Designing a minibinder for a bacterial cytokinin riboside 5'-monophosphate phosphoribohydrolase

Target sequence: MPVSQVCVYCASSPKIDPAYFEATDVLADALVQDGVKVVFGGGATGLMGRLADRVLALGGHITGIMPNFMKEVEWAHKGVQHFHFVGDMHERKKRFLDGTDALIALPGGCGTLEELLEAITLKRLGLFTKPIIILNIRGYYDPLLAMLERSVEEGFMNPQHRQMWTVLDDPAGIIAAIEAAPPWSEEAIRFAPVR

Starting binder: RVDRYVQLNFASVVAFYRQGVREMRRRGSSDERPVRAAFRRAYRSARARIRRRFAGSPAEAREKLRELDRLLAEFAREDDPAIYREYFPHVR

Structure prediction before any mutation:
């Protein structure tokens, strides 16, 4: 089945290297040209804002998921016409996963890292089975990837858990990376405990 | 001038292939079999996507696939002669 919808985790930090913004445009181009719907956090600045601006400029579909309290402080991207406003952050993170064919993590700070690691944990438990693509622009995620690998090496995770994420440096390859990701089973909970 | 969708699919195949090469280098491995598999999967995917995009005109789909092959042949001739020989030995 073709990829039809993805969720993109990213930050709203505006004062970052231009290469991150350029990579976001490349990602948006690849997704929109294949008709892939985009779900994101709904923010107006940084990579969040850039992603939404580019998708909209290309005539693509993008949906924001935002808790009601953030709407009140005007963080929502004003150009995005499809929003789901939810009751809390837990509901927001659950909605990010619903109907998603893949999760894509652009570079970001603690909030992005928390979202990424939660998705990886759900996948370890078999509660999420879709591809997780880590966009390692400028080597941004090298320290995290080293820590994840160290966790497997030290026995905190099984070697099979390396298959839970796919690393991609150049977002032009995003569709290929999603399609090439190893299948993952809801039965993953059976090997989640490390022996 | 190259069709934009063909350009994006060419870039997609190259990006995924290069990801495989970078991973091989990062691990200190000389085993190219996973890199060849990555190219094969991305190439098959790109061809399938082009066929779907241009499904309304089989002649146009064939033309776009030839255009993809010309771009990838040019890339492979310089970057990976083994891929060139396997996939594009008759492409100019």
């Amino acid at each position: 089945m073709p990829v039809s919808q993805v969720c993109v985790y990213c930050a709203s930090s505006p004062k970052i290297d231009p290469a991150y913004f350029e990579a976001t445009d490349v990602l948006a181009d690849a997704l929109v040209q294949d008709g892939v719907k985009v779900v994101f956090g709904g923010g107006a600045t940084g990579l969040m804002g850039r992603l939404a601006d580019r998708v909209l400029a290309l005539g693509g579909h993008i949906t924001g998921i935002m808790p009601n309290f953030m709407k009140e402080v005007e963080w929502a991207h004003k150009g995005v016409q499809h929003f789901h406003f939810v009751g809390d952050m837990h509901e927001r993170k659950k909605r990010f996963l619903d109907g998603t064919d893949a999760l894509i993590a652009l570079p970001g700070g603690c909030g992005t890292l928390e979202e990424l690691l939660e998705a990886i944990t759900l996948k370890r438990l078999g509660l999420f089975t879709k591809p997780i693509i880590i966009l390692n622009i400028r080597g941004y995620y090298d320290p995290l990837l080293a820590m994840l690998e160290r966790s497997v090496e030290e026995g905190f995770m099984n070697p099979q858990h390396r298959q839970m994420w796919t690393v991609l440096d150049d977002p032009a390859g995003i569709i290929a990376a999603i399609e090439a990701a190893p299948p993952w089973s809801e039965e993953a909970i059976r090997f989640a405990p490390v022996r | 001038r190259v069709d934009r969708y063909v350009q994006l699919n060419f870039a997609s195949v190259v990006a995924f292939y290069r990801q495989g090469v970078r991973e091989m280098r990062r691990r200190g491995s000389s085993d190219e079999r996973p890199v060849r598999a990555a190219f094969r999967r991305a190439y098959r995917s790109a061809r399938a996507r082009i066929r779907r995009r241009f499904a309304g005109s089989p002649a146009e789909a064939r033309e776009k696939l030839r255009e993809l092959d010309r771009l990838l042949a040019e890339f492979a001739r310089e970057d990976d002669p083994a891929i060139y020989r396997e996939y594009f030995p008759h492409v100019r």

Every structure and outcome described here is a computational prediction, and none comes from a laboratory measurement.

Trial 1. What happens if the binder takes G to A at position 20 and R to E at position 44? Prediction: binding is stronger, and this variant becomes the working design. Neither position keeps a steady contact with the target, before or after, so contacts do not explain the gain. Alanine may stabilize helix 1 better than flexible glycine, but the charge reversal in helix 2 could matter too.

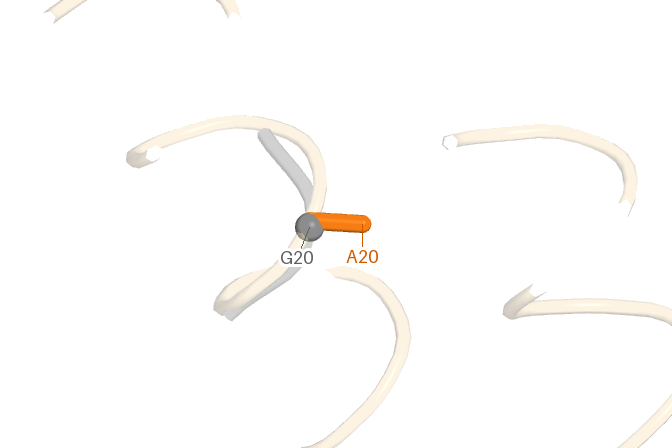
G to A at binder position 20, with no target residue near enough to draw; close-ups show old side chains in gray, new ones in orange and target residues in blue. Throughout, dashed lines are the polar contacts of just the one model drawn; only those that persist from model to model count as bonds in the text.

Trial 2. How does the working design respond to A to G at position 15 and Q to R at position 19? Prediction: affinity is far lower, with no reliable placement on the target. In helix 1, A15 rests against target D170 and A172, while Q19 lies against L168 and D169 and hydrogen-bonds to the backbone of V167 and D169. Glycine removes a contacting methyl group, and arginine may be too long to reproduce those bonds.

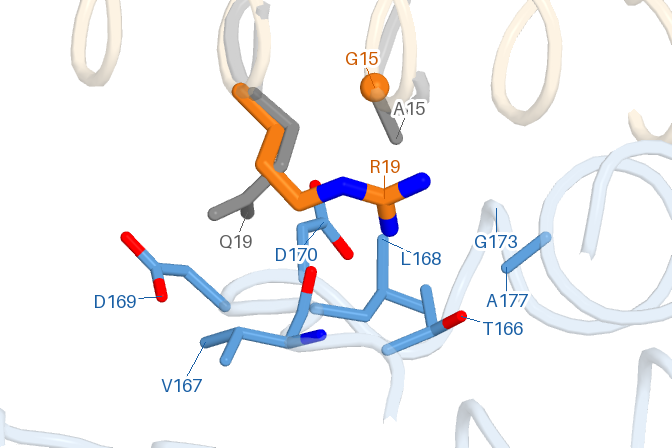
The substitutions at positions 15 and 19, overlaid on the earlier pose near target V167 to D170.

Trial 3. What about S to G at position 45 and R to F at position 49, both in helix 2? Prediction: the variant is a much poorer binder, and its position is uncertain. S45 hydrogen-bonds to target E179, and R49 forms a salt bridge with D34 while leaning on I175. Phenylalanine could still cover I175, but neither new side chain can partner an acidic group.

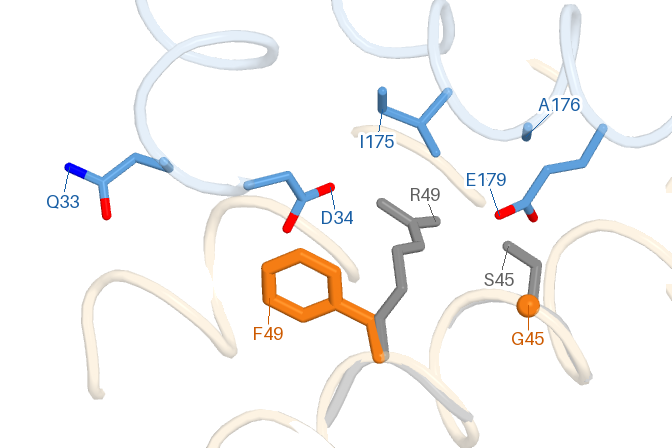
The substitutions at positions 45 and 49, overlaid on the earlier pose near target D34, I175 and E179.

Trial 4. Where do Y to E at position 5 and Q to M at position 19 lead? Prediction: binding is much weaker, and no dependable complex emerges. Binder Y5 lies against target Q33 and D34 and hydrogen-bonds to D34, so glutamate would put one negative charge beside another. Methionine is close to glutamine in size but lacks the amide that grips the target backbone.

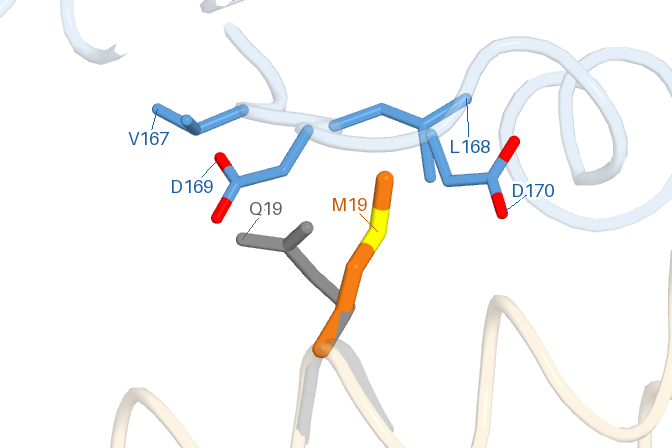
Q to M at position 19, overlaid on the earlier pose beside target V167 to D170.

Trial 5. Suppose the substitutions are Y to H at position 5 and R to W at position 41? Prediction: the variant is far inferior by the score, with no trustworthy pose. Histidine keeps a ring but may not reach target D34 as the tyrosine hydroxyl does. In helix 2, rigid tryptophan may fit poorly where flexible R41 touches target A180. Either could be responsible.

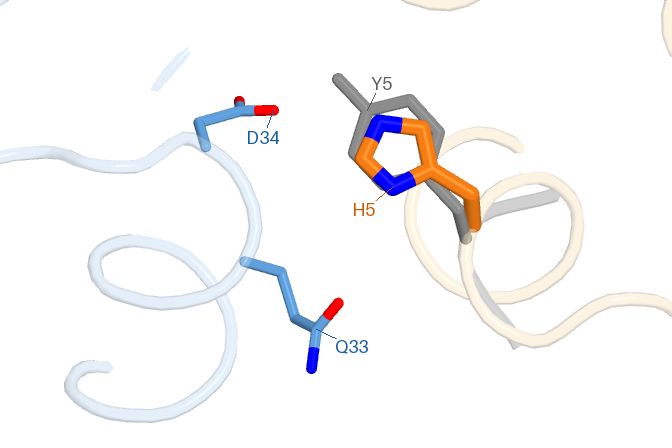
Y to H at position 5, overlaid on the earlier pose beside target Q33 and D34.

Trial 6. What follows from R to A at position 27 and R to D at position 85? Prediction: affinity is about the same, and the working design stays. These positions, in helices 1 and 4, have no lasting target contact in either form. Binder R26 gains a salt bridge with target D169, yet an added contact need not bring a predicted benefit.

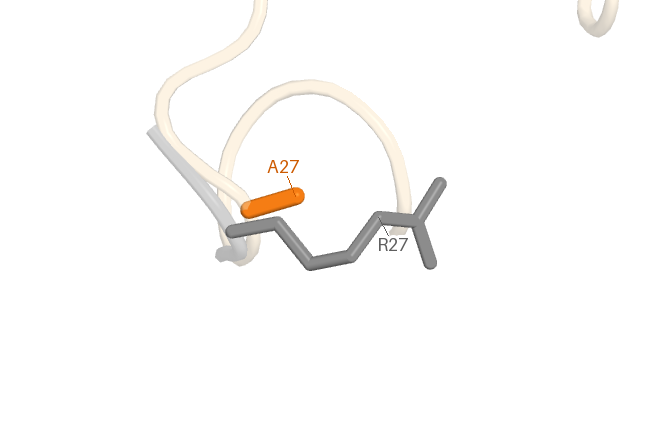
R to A at position 27, with no target residue near enough to draw.

Trial 7. How does the binder fare with Y to S at position 5 and R to S at position 53? Prediction: affinity is much lower, and the binding arrangement is unresolved. Y5 covers target Q33 and D34, and R53, from helix 2, hydrogen-bonds to the Q33 backbone. Serine can form hydrogen bonds, but it is probably too short to replace these, leaving the patch poorly held from both helices.

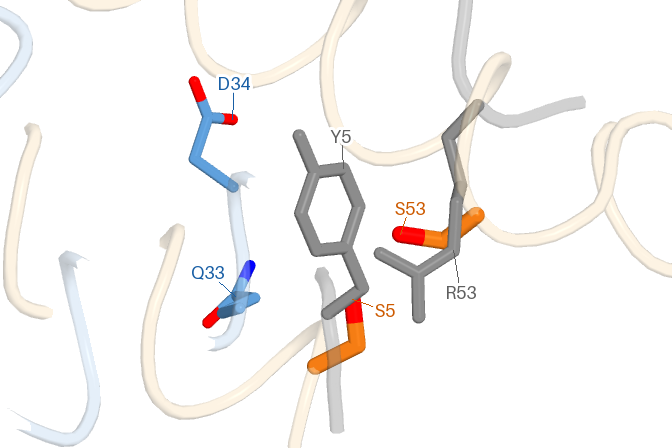
The serine substitutions at positions 5 and 53, with target Q33 and D34.

Trial 8. What comes of S to D at position 12 and R to M at position 49? Prediction: binding is far weaker, and the binder adopts a different pose. In the working design, S12 only grazes target A172, G173 and A176, while R49 pairs with D34. Now binder D12 forms a salt bridge with target K37, and M49 sits against G35, K37, G60 and H61. Losing the D34 pairing, or placing a charge against small nonpolar residues, may disfavor the original pose.

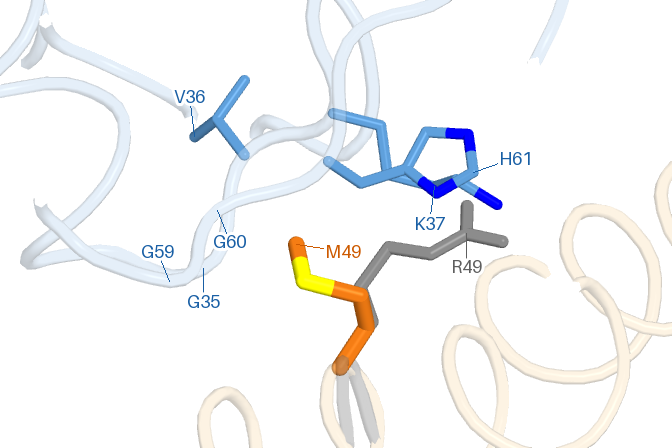
R to M at position 49, with the old binder overlaid on the new pose near target G35, K37, G60 and H61.

Trial 9. And if we make A to Q at position 15 and R to I at position 52? Prediction: this is a far poorer binder that cannot be placed with confidence. R52, in helix 2, merely brushes target P2, whereas A15 fits against D170 and A172. Crowding by glutamine is a plausible cause, though an effect of isoleucine cannot be excluded.

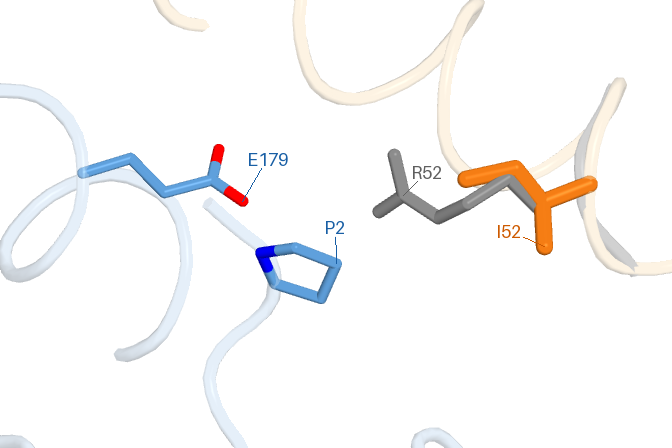
R to I at position 52, overlaid on the earlier pose with target P2 and E179.

Trial 10. What is the effect of A to F at position 15 and R to Q at position 53? Prediction: binding is much weaker, with no settled pose. A phenyl ring may not fit against target D170 and A172, and glutamine may fall short of the Q33 backbone. Smaller and larger residues at position 15 have both fared badly, suggesting a snug fit for alanine, although each came with a second substitution.

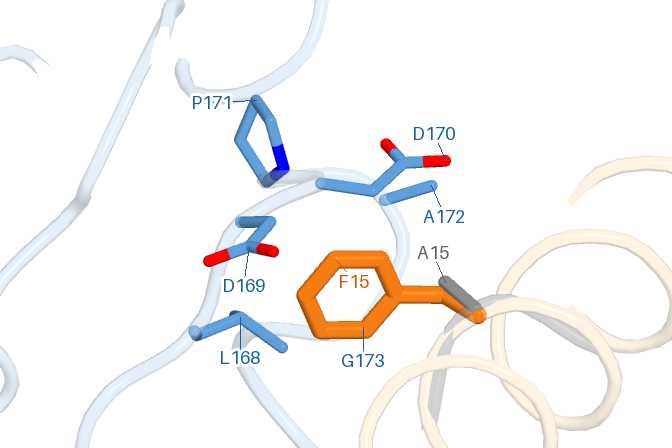
A to F at position 15, overlaid on the earlier pose near target D170 and A172.

Trial 11. What do Q to L at position 7 and F to I at position 16 do to helix 1? Prediction: affinity is lower. Position 7 has no steady target contact either way. F16 lies on target A176, A177 and A180, while the shorter I16 covers G173, A176 and A177. Binder Q19 loses its hold on V167 and L168, and R41 leaves A180. These losses may explain the decline, but they cannot be assigned to one substitution.

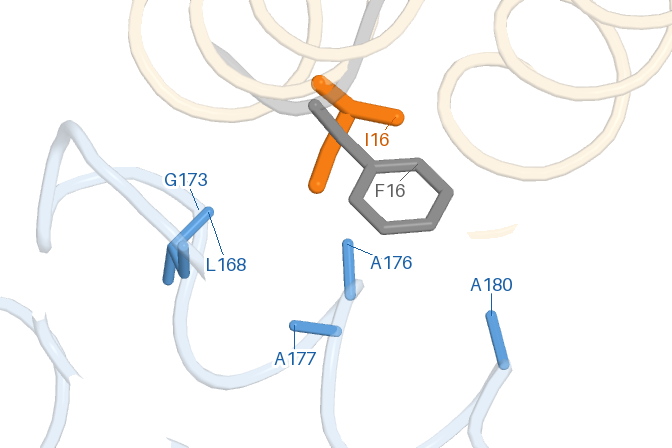
F to I at position 16, with target G173, A176, A177 and A180.

Trial 12. How do S to N at position 12 and Q to Y at position 19 turn out? Prediction: the variant is far inferior by the score and moves to another surface. Binder N12 hydrogen-bonds to the backbone of target M89, and Y19 nestles among P67, F69, M70, M89 and R92. Such neighbors suit an aromatic ring, but they evidently do not compensate for the original site, including Q19's backbone bonds.

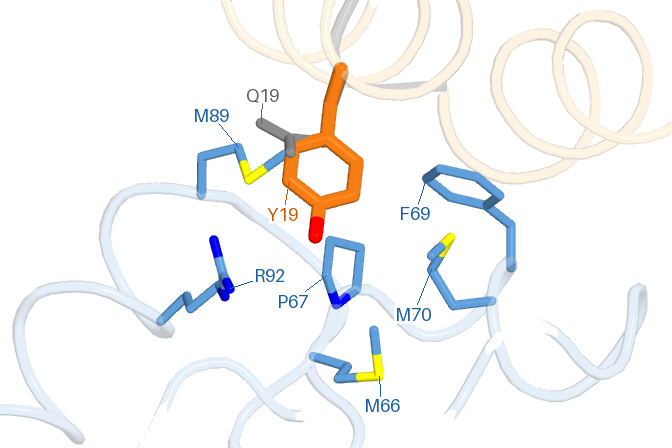
Q to Y at position 19, with the old binder overlaid on the new pose near target P67, F69, M70, M89 and R92.

Trial 13. What if the binder takes Q to R at position 7 and Q to R at position 19? Prediction: affinity is far lower, and no credible pose is found. Since Q7 has no steady target contact, suspicion falls on position 19, as it partly does in trial 2. Arginine looks attractive beside acidic target D169, but glutamine bonds to the backbone there, where geometry probably matters more than charge.

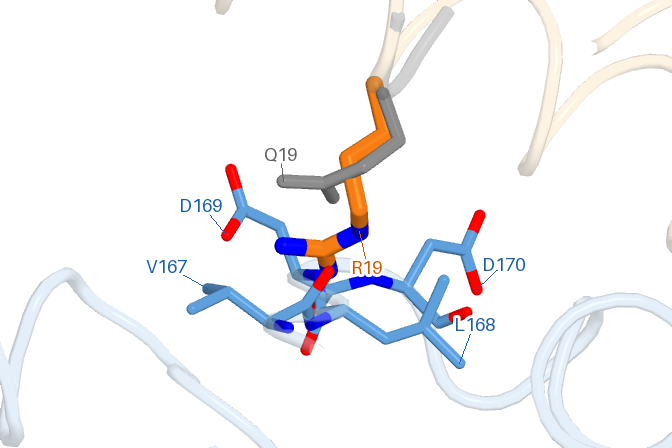
Q to R at position 19, overlaid on the earlier pose beside target V167 to D170.

Trial 14. What should we expect from S to L at position 12 and F to I at position 16? Prediction: binding is much weaker, and the placement is unreliable. I16 is compatible with a defined pose in trial 11, which points toward L12 or the combination. Serine sits close to target A172, G173 and A176, and leucine may push the helices apart despite its suitable nonpolar character.

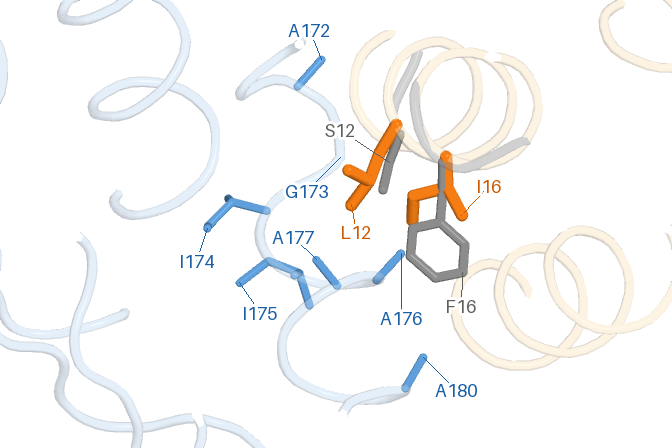
The substitutions at positions 12 and 16, overlaid on the earlier pose near target A172, G173, A176 and A177.

Trial 15. What results from L to W at position 8 and S to A at position 45? Prediction: the variant is a much poorer binder, without a convincing pose. L8, in helix 1, rests on target Q33, where tryptophan may be too bulky. Alanine, like glycine in trial 3, removes the hydroxyl that bonds to target E179.

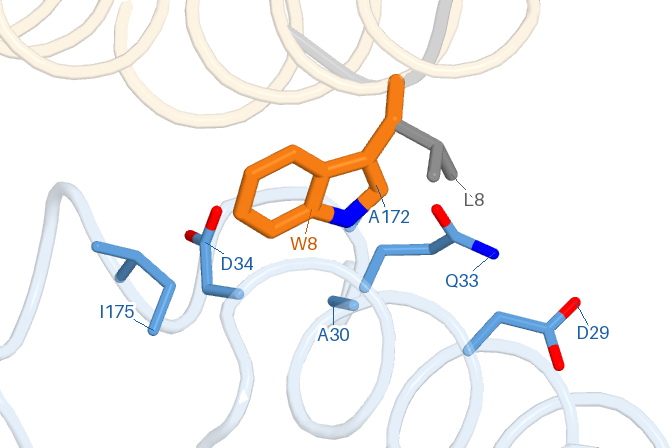
L to W at position 8, overlaid on the earlier pose near target D29, Q33 and D34.

Trial 16. How does helix 2 respond to R to K at position 41 and R to Q at position 53? Prediction: affinity is far lower. K41 still touches target A180, but Q53 loses the hydrogen bond to the Q33 backbone. Binder Y5 gains a backbone hydrogen bond with Q33 and stops resting against D34. Position 53 is the likelier cause, although these modest contact changes hardly explain so large a drop.

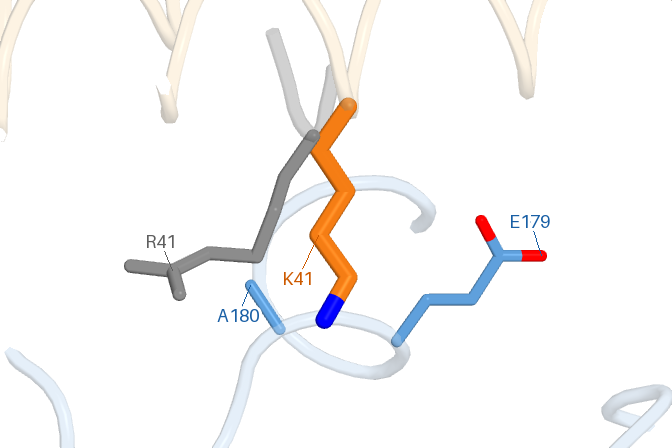
R to K at position 41, with target E179 and A180.

Trial 17. What happens with F to I at position 16 and R to K at position 22? Prediction: binding is stronger, and this becomes the working design. I16 again covers target G173, A176 and A177, and K22, in helix 1, keeps arginine's contact and salt bridge with D169. Binder Q19 loses its bond to V167 and R41 leaves A180, but unlike in trial 11, Q19 stays against L168. The contacts do not clearly explain the gain, and the opposite outcomes with I16 show that its partner substitution matters.

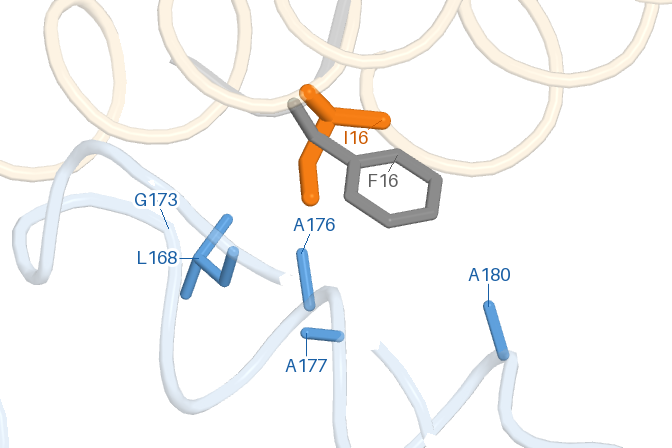
F to I at position 16, with target L168, G173, A176 and A177.

The best design overall is that of trial 17, carrying A20 and E44 from trial 1 along with I16 and K22. Its predicted binding is far stronger than that of the starting binder, and its interface is modelled with confidence.

Final binder: RVDRYVQLNFASVVAIYRQAVKEMRRRGSSDERPVRAAFRRAYESARARIRRRFAGSPAEAREKLRELDRLLAEFAREDDPAIYREYFPHVR

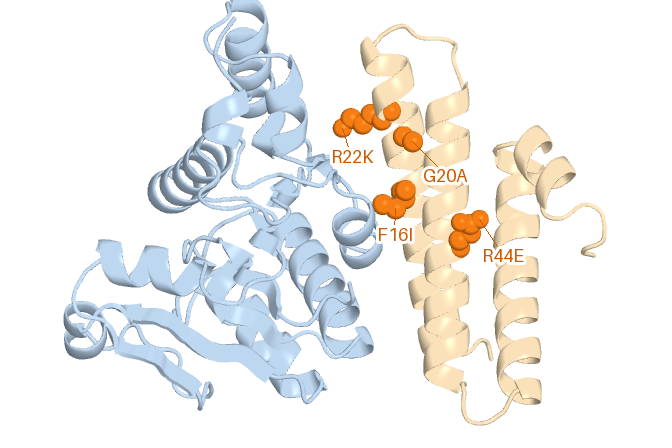
The final complex, with the target pale blue, the binder pale orange and side chains that differ from the start as orange spheres.

What does this target want from a binder? Around target D29, Q33 and D34, the predictions favor R4 for a salt bridge to D29, Y5 for ring contact and a hydrogen bond to D34, a medium nonpolar residue such as L8 against Q33, and the long reach of R53 to Q33. They also favor R49, which in the final design bridges D34 and E179 while lying on I175, and the S45 hydroxyl for E179.

Along target L168 to A177, the predictions favor small residues at binder positions 12 and 15, a nonpolar residue at 16 (isoleucine when paired with K22), glutamine at 19 for the D169 backbone, and a positive charge at 22 for the D169 side chain. They argue against adding bulk at 8, 12 or 15, replacing Q19, or removing the hydrogen-bonding and charged groups at 5, 45, 49 and 53. Because every trial changes two positions, these preferences remain inferences about the individual residues.